Designing a minibinder against EFM5

The target is protein-lysine N-methyltransferase EFM5 from Diversispora, possibly a single domain of it.

Target sequence: MLINLSYNEETTNIIVQEILSHTDPGSLIACISTPTVFVKLKSMTEGLNRLIYLFEFDTRFDVYGNYFIKYDYMNPTKFQEASKFRNKFDFIMIDPPFLSEDCCTKSIITTRWLGKENCKILLCTGAIMRDFVNRLIKARMTTFYPLHKGGLANEFRCYINYESKNLKFE

Starting binder: DREELREMIEILVDLFEDASDDPDDLEAEVRYEDDGIYLYMIASEEEPYTPSLDDDDDFLRILIRVLRENGAYFVIDTDGGRFRFQ

All structures and binding effects here are computed estimates that only experiments could confirm.

Round 1. Val66, in the binder's second helix, rests against the target's Lys106 and Ile109. Does V66F weaken or strengthen the binder's grip? Prediction: it strengthens it greatly. Phe66 keeps both partners and adds the target's Thr105. The binder also shifts, with its Asp1 pairing with target Lys78 and its Glu4 hydrogen-bonding to the backbone of target Thr77. The larger ring probably covers this helical surface more fully than valine can. V66F is carried forward into the running best.

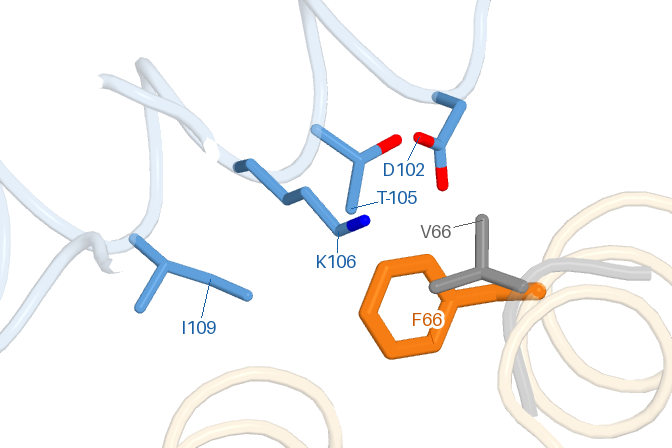
V66F beside target Asp102, Thr105, Lys106 and Ile109, with the old binder laid onto the new pose, the old side chain gray, the new one orange and target residues blue. In every panel, a dashed line is a polar contact in that particular model; some don't hold up in repeat predictions, and the text doesn't count them.

Round 2. In the binder's first helix, Met8 lies against target Pro76, Lys106 and Ile109, and Leu15 against target Ile108 and Arg112. Should we worry about M8L/L15K? Prediction: yes, binding is expected to worsen sharply. No reliable bound arrangement emerges, so new contacts cannot be read. Branched leucine may fit less well than flexible methionine, and lysine would bring a positive charge near the target's Arg112, but either change could be responsible. Neither is kept.

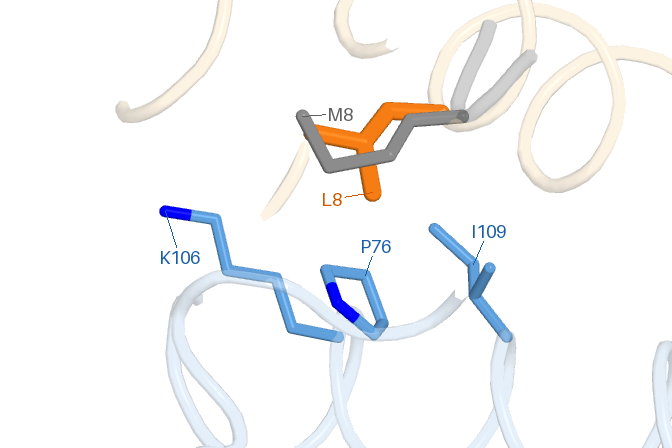
M8L near target Pro76, Lys106 and Ile109, with the variant laid onto the earlier design's pose.

Round 3. The binder's Glu4 touches the target loop at Asn75, Thr77 and Lys78, making hydrogen bonds to Thr77. Further along the first helix, Ile11 meets target Ile109 and Arg112. What does E4D/I11V do to complex formation? Prediction: it is disfavoured. Val11 retains both partners, but Asp4 holds only target Lys78, through a salt bridge, and the bridge from binder Glu7 to target Arg86 disappears. Aspartate may be too short to reach Thr77, though the smaller valine could also contribute. The running best stands.

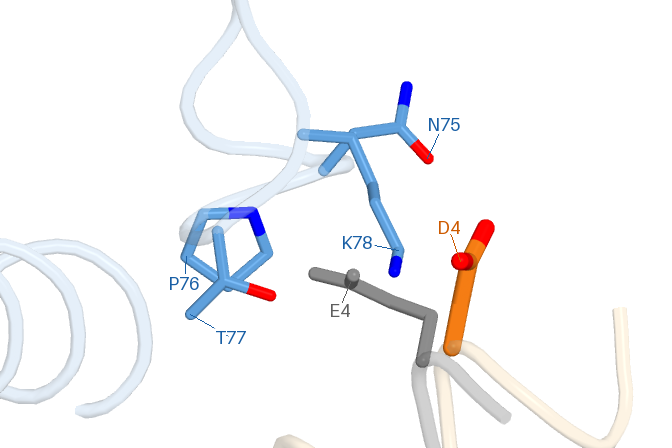
E4D beside target Asn75, Pro76, Thr77 and Lys78.

Round 4. In the binder's second helix, Phe59 leans on target Arg135, and Arg61 forms a salt bridge with target Glu101. How does F59Q/R61Y alter recognition of the target? Prediction: recognition becomes much worse. Gln59 still meets target Arg135, but Tyr61 finds no lasting partner, and binder Glu4 loses its hydrogen bonds to target Thr77. Giving up an aromatic ring and a charge pair together plausibly unsettles the interface, though their shares cannot be separated. Both changes are dropped.

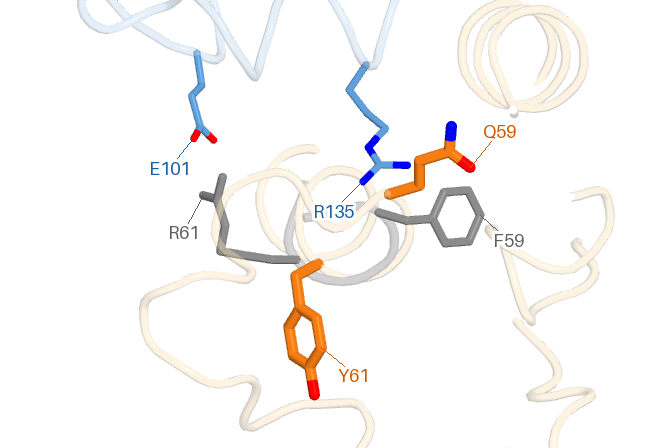
F59Q/R61Y with target Glu101 and Arg135.

Round 5. Phe83, in the binder's fourth strand, has no consistent contact with the target. Could F83Y cost the binder some grip? Prediction: no, the grip stays about as before. Tyr83 also stays clear of the target, so its added hydroxyl presumably has little to affect. The running best keeps Phe83.

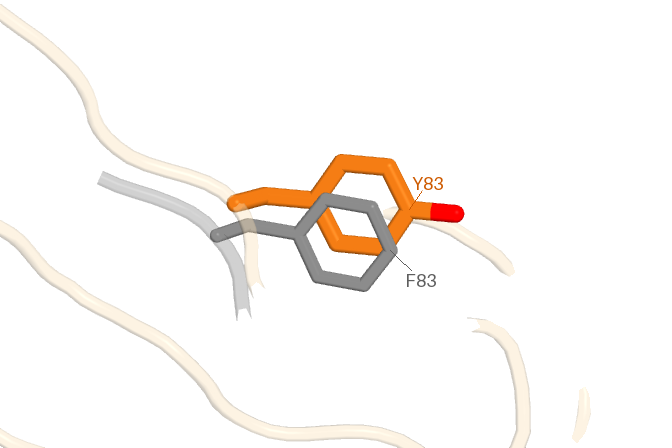
F83Y, with no target residue close enough to be drawn.

Round 6. Arg6 belongs to the binder's first helix but does not steadily touch the target. After R6A, does binding go down? Prediction: no, it stays roughly level. Ala6 makes no lasting contact either, although neighbouring Glu7 stops resting on target Thr77. Alanine suits helices, and the arginine appears dispensable. The change is not adopted.

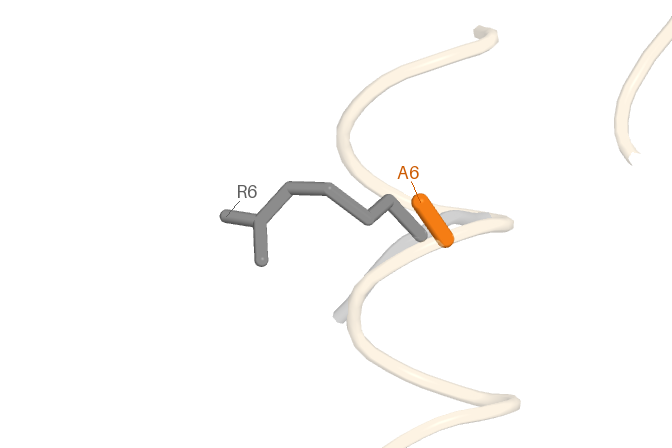
R6A, with no target residue near enough to show.

Round 7. The binder's Met8 spans Pro76 in the target's loop and Lys106 and Ile109 in its helix. Does M8Y loosen or tighten the hold? Prediction: it loosens it. Tyr8 keeps target Pro76 and Ile109 but loses Lys106. Binder Glu7 gains a hydrogen bond to target Thr77, while binder Asp1 parts from target Lys78 and binder Glu4 loses its bond to the Thr77 backbone. A rigid ring probably fits between loop and helix less comfortably than a pliable, unbranched chain. Met8 stays.

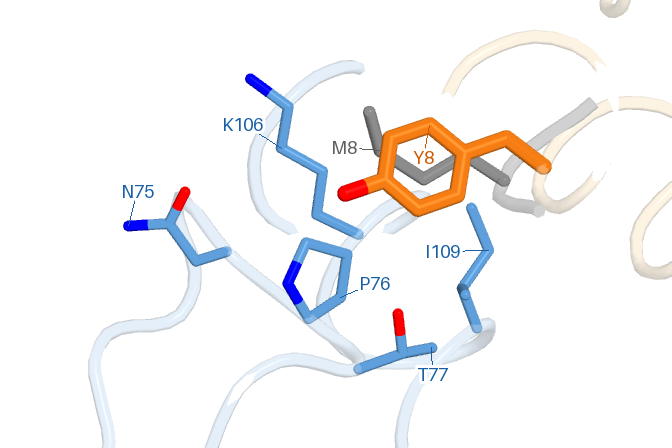
M8Y among target Asn75, Pro76, Thr77, Lys106 and Ile109.

Round 8. Leu12, in the binder's first helix, touches target Thr105, while Phe59 in the second touches target Arg135. Is L12V/F59V cause for concern? Prediction: yes, binding is expected to deteriorate greatly. Val12 only grazes target Ile109, whereas Val59 meets target Phe132, Arg135 and Leu136. The binder shifts, and its Glu4 loses the hydrogen bonds to target Thr77. Shrinking both side chains may let it settle into a poorer position despite the new neighbours. The pair is discarded.

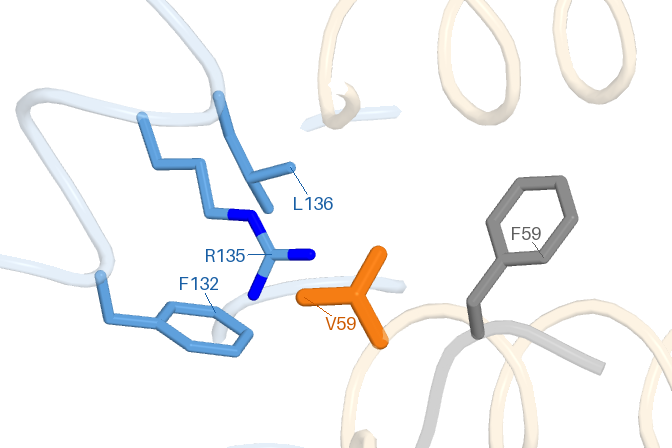
F59V with target Phe132, Arg135 and Leu136, the old binder laid onto the new pose.

Round 9. The ring of binder Phe59 sits against target Arg135. What is the effect of F59Y alone on complex formation? Prediction: it is essentially unaffected. Tyr59 makes the same contact. Either aromatic ring can lie against an arginine, which may explain why the hydroxyl is tolerated without benefit. The running best retains Phe59.

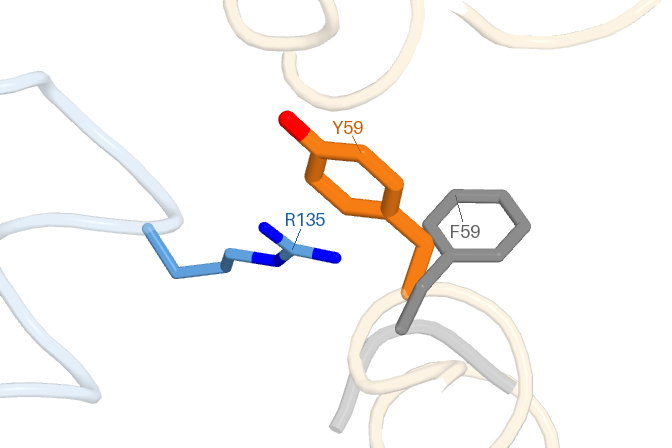
F59Y beside target Arg135.

Round 10. The binder's Phe66 covers Thr105, Lys106 and Ile109 on a target helix. How does F66H affect recognition? Prediction: recognition worsens severely. The variant has no dependable placement on the target. Histidine is also a flat ring, but it is smaller and more polar, suggesting that this patch needs hydrophobic bulk as well as shape. Phe66 remains.

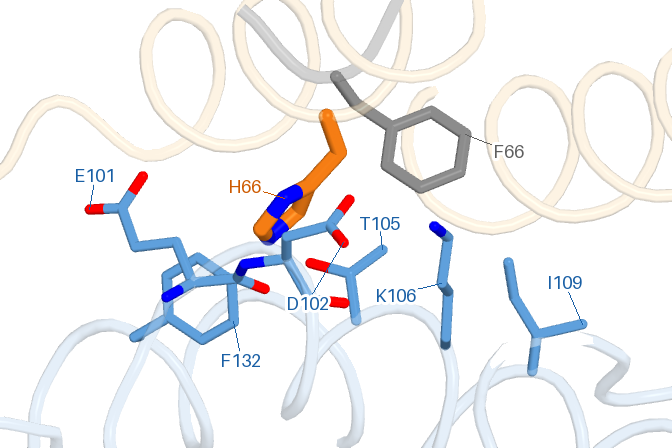
F66H near target Glu101, Asp102, Thr105, Lys106, Ile109 and Phe132, with the variant laid onto the earlier design's pose.

Round 11. In the binder's second helix, Asp58 has no regular partner, and Glu69 lies near the similarly charged target Asp102. Could D58R/E69R cost any grip? Prediction: no, the grip remains much the same. Arg69 forms a salt bridge with target Asp102, and Arg58 brushes target Asp131. Meanwhile binder Arg61 loses its bridge to target Glu101, and binder Leu15 and Phe16 leave target Ile108 and Leu136, respectively. The gains and losses may cancel. Neither change is carried forward.

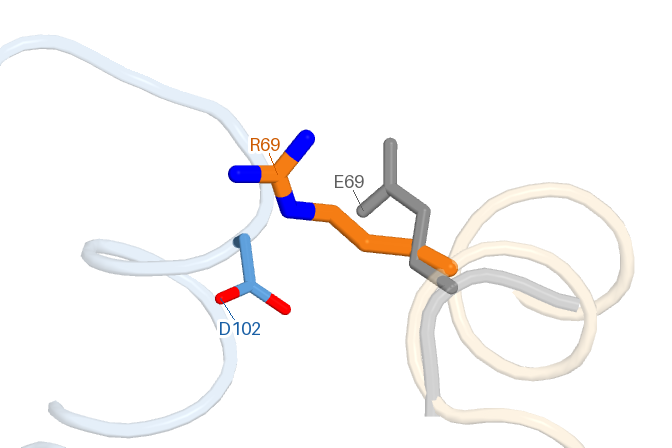
E69R beside target Asp102.

Round 12. Binder Glu4 hydrogen-bonds to target Thr77 and touches Asn75 and Lys78, while binder Phe66 lies over target Thr105, Lys106 and Ile109. Does binding fall after E4A/F66N? Prediction: yes, it falls steeply. The binder moves, leaving Ala4 just skimming target Trp113 and Asn66 only lightly touching target Asp102, Thr105 and Lys106. Alanine has no side-chain hydrogen bonds to offer, and asparagine is small and polar, so two anchors are probably weakened at once. The running best is unchanged.

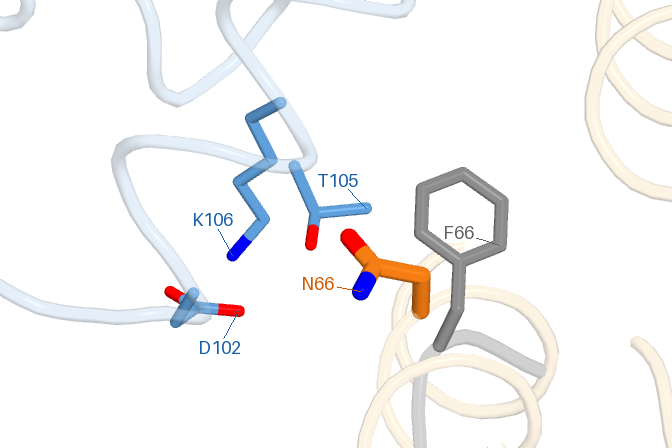
F66N with target Asp102, Thr105 and Lys106, the old binder laid onto the new pose.

Round 13. Binder Glu4 engages target Asn75, Thr77 and Lys78, and binder Ile11 rests on target Ile109 and Arg112. Does E4D/I11L weaken or strengthen the grip? Prediction: it weakens it. Leu11 keeps the same partners, while Asp4 again holds only target Lys78. Binder Glu7 trades its bridge to target Arg86 for one to Lys78. The resemblance to round 3 points toward the shared E4D, although that change is not tested alone. Neither change is kept.

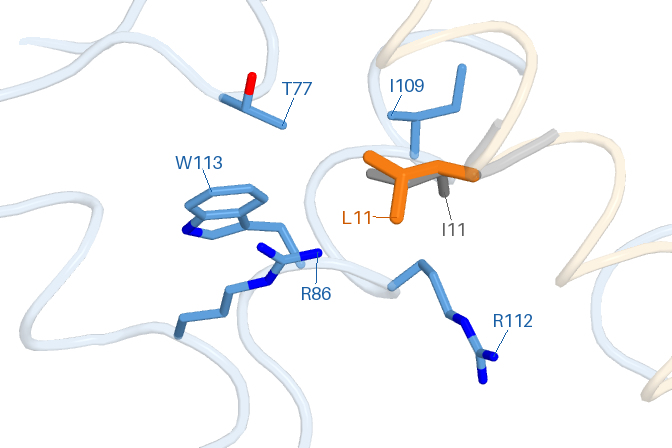
I11L among target Thr77, Arg86, Ile109, Arg112 and Trp113.

Round 14. Ala19, in the binder's first helix, lightly touches target Arg135, Leu136 and Lys138. Asp57, in its second helix, has no steady partner. Should A19S/D57V worry us? Prediction: no, it should enhance binding. Ser19 only brushes target Arg135 and Lys138, and Val57 makes no lasting contact, so their own contacts do not explain the gain. Elsewhere, binder Glu4, Ile11 and Leu12 pick up target Pro76, Trp113 and Ile109, respectively, although some contacts go, including the bridge from binder Arg61 to target Glu101. The effect may be indirect, and neither change can be credited alone. Both join V66F in the running best.

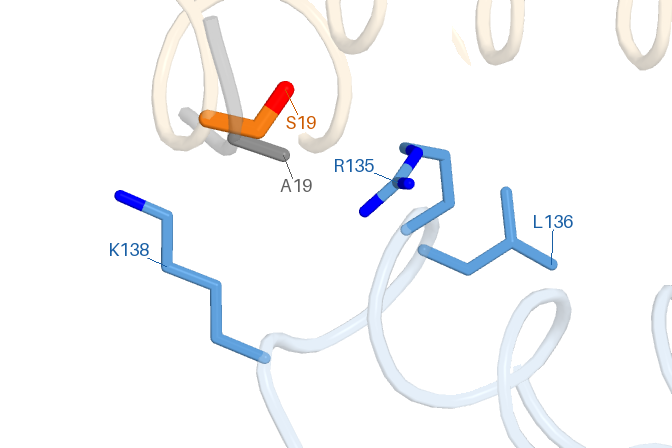
A19S beside target Arg135, Leu136 and Lys138.

Round 15. Ser52, in a binder loop, makes no regular target contact, while binder Phe59 now meets both Arg135 and Leu136 of the target. What does S52E/F59P mean for complex formation? Prediction: it is disfavoured. Glu52 finds no partner, and Pro59 keeps only target Arg135. Binder Ile11 and Leu12 also lose target Trp113 and Ile109, respectively. Proline removes the aromatic ring and can distort a helix, making it the likelier cause, though Glu52 cannot be excluded. The pair is set aside.

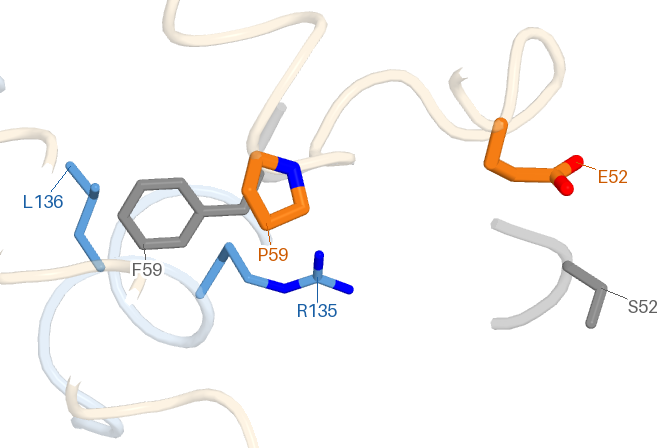
F59P and S52E, with target Arg135 and Leu136.

Round 16. Met41, in the binder's second strand, has no steady contact with the target. How does M41S alter recognition? Prediction: recognition becomes far worse. Ser41 has no target partner either, yet binder Glu4 loses target Pro76 and its hydrogen bonds to Thr77, gaining one to Asn75 instead. Direct contacts at position 41 cannot explain this. Methionine may support the binder's own fold in a way that small, polar serine cannot. Met41 is retained.

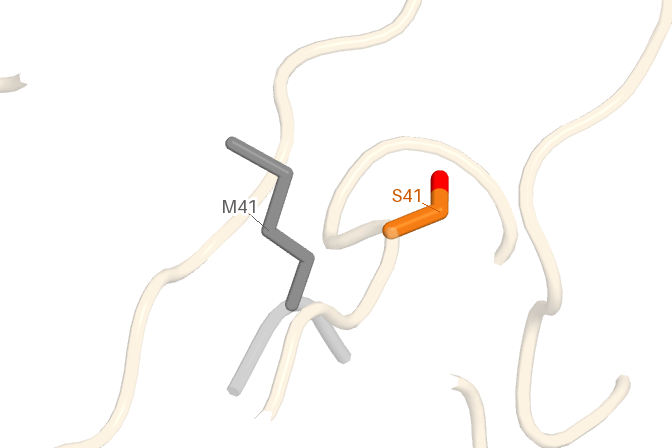
M41S, with the old binder laid onto the new pose and no target residue close enough to be drawn.

The best design overall carries A19S/D57V/V66F. It is predicted to bind far better than the starting binder, with a confidently modelled interface.

Final binder: DREELREMIEILVDLFEDSSDDPDDLEAEVRYEDDGIYLYMIASEEEPYTPSLDDDVDFLRILIRFLRENGAYFVIDTDGGRFRFQ

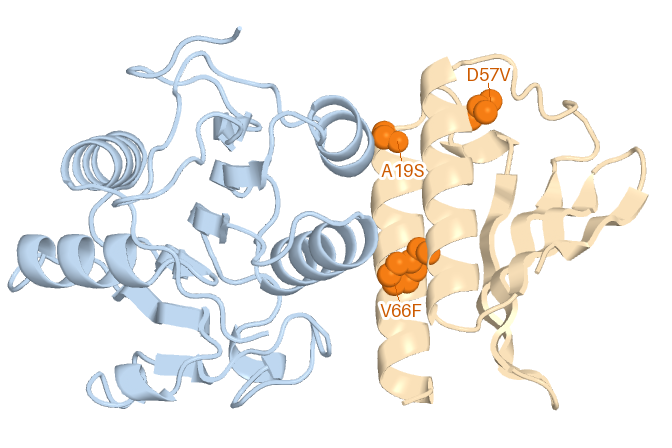
The whole final complex, with the target pale blue, the binder pale orange and the side chains that differ from the start as orange spheres.

For this target, the predictions favor two binder helices that lay hydrophobic side chains across its helical surface. The clearest preference is for phenylalanine at binder position 66, against target Thr105 and Lys106. Flexible Met8 suits the space between target Pro76 and Ile109, while binder Ile11, Leu12 and Leu15 together cover target Thr105, Ile109, Arg112 and Trp113. At binder position 59, phenylalanine or tyrosine appears to suit target Arg135.

Around this centre, the models favor a glutamate at binder position 4, long enough to hydrogen-bond to target Thr77. In the final model, acidic binder residues also meet the target's positive charges: Asp1 with Lys78, Glu7 with Arg86, Asp14 and Asp18 with Arg112, and Asp55 and Asp58 with Arg135. Ser19 and Val57 are favored as a pair, for reasons that remain unclear.

The predictions argue against a smaller, polar residue at binder position 66, tyrosine at 8 and serine at 41, even though that last position makes no steady target contact. More tentatively, because these changes come only in pairs, they discourage shortening Glu4 or Leu12, placing a positive charge at 15 and removing the aromatic ring at 59.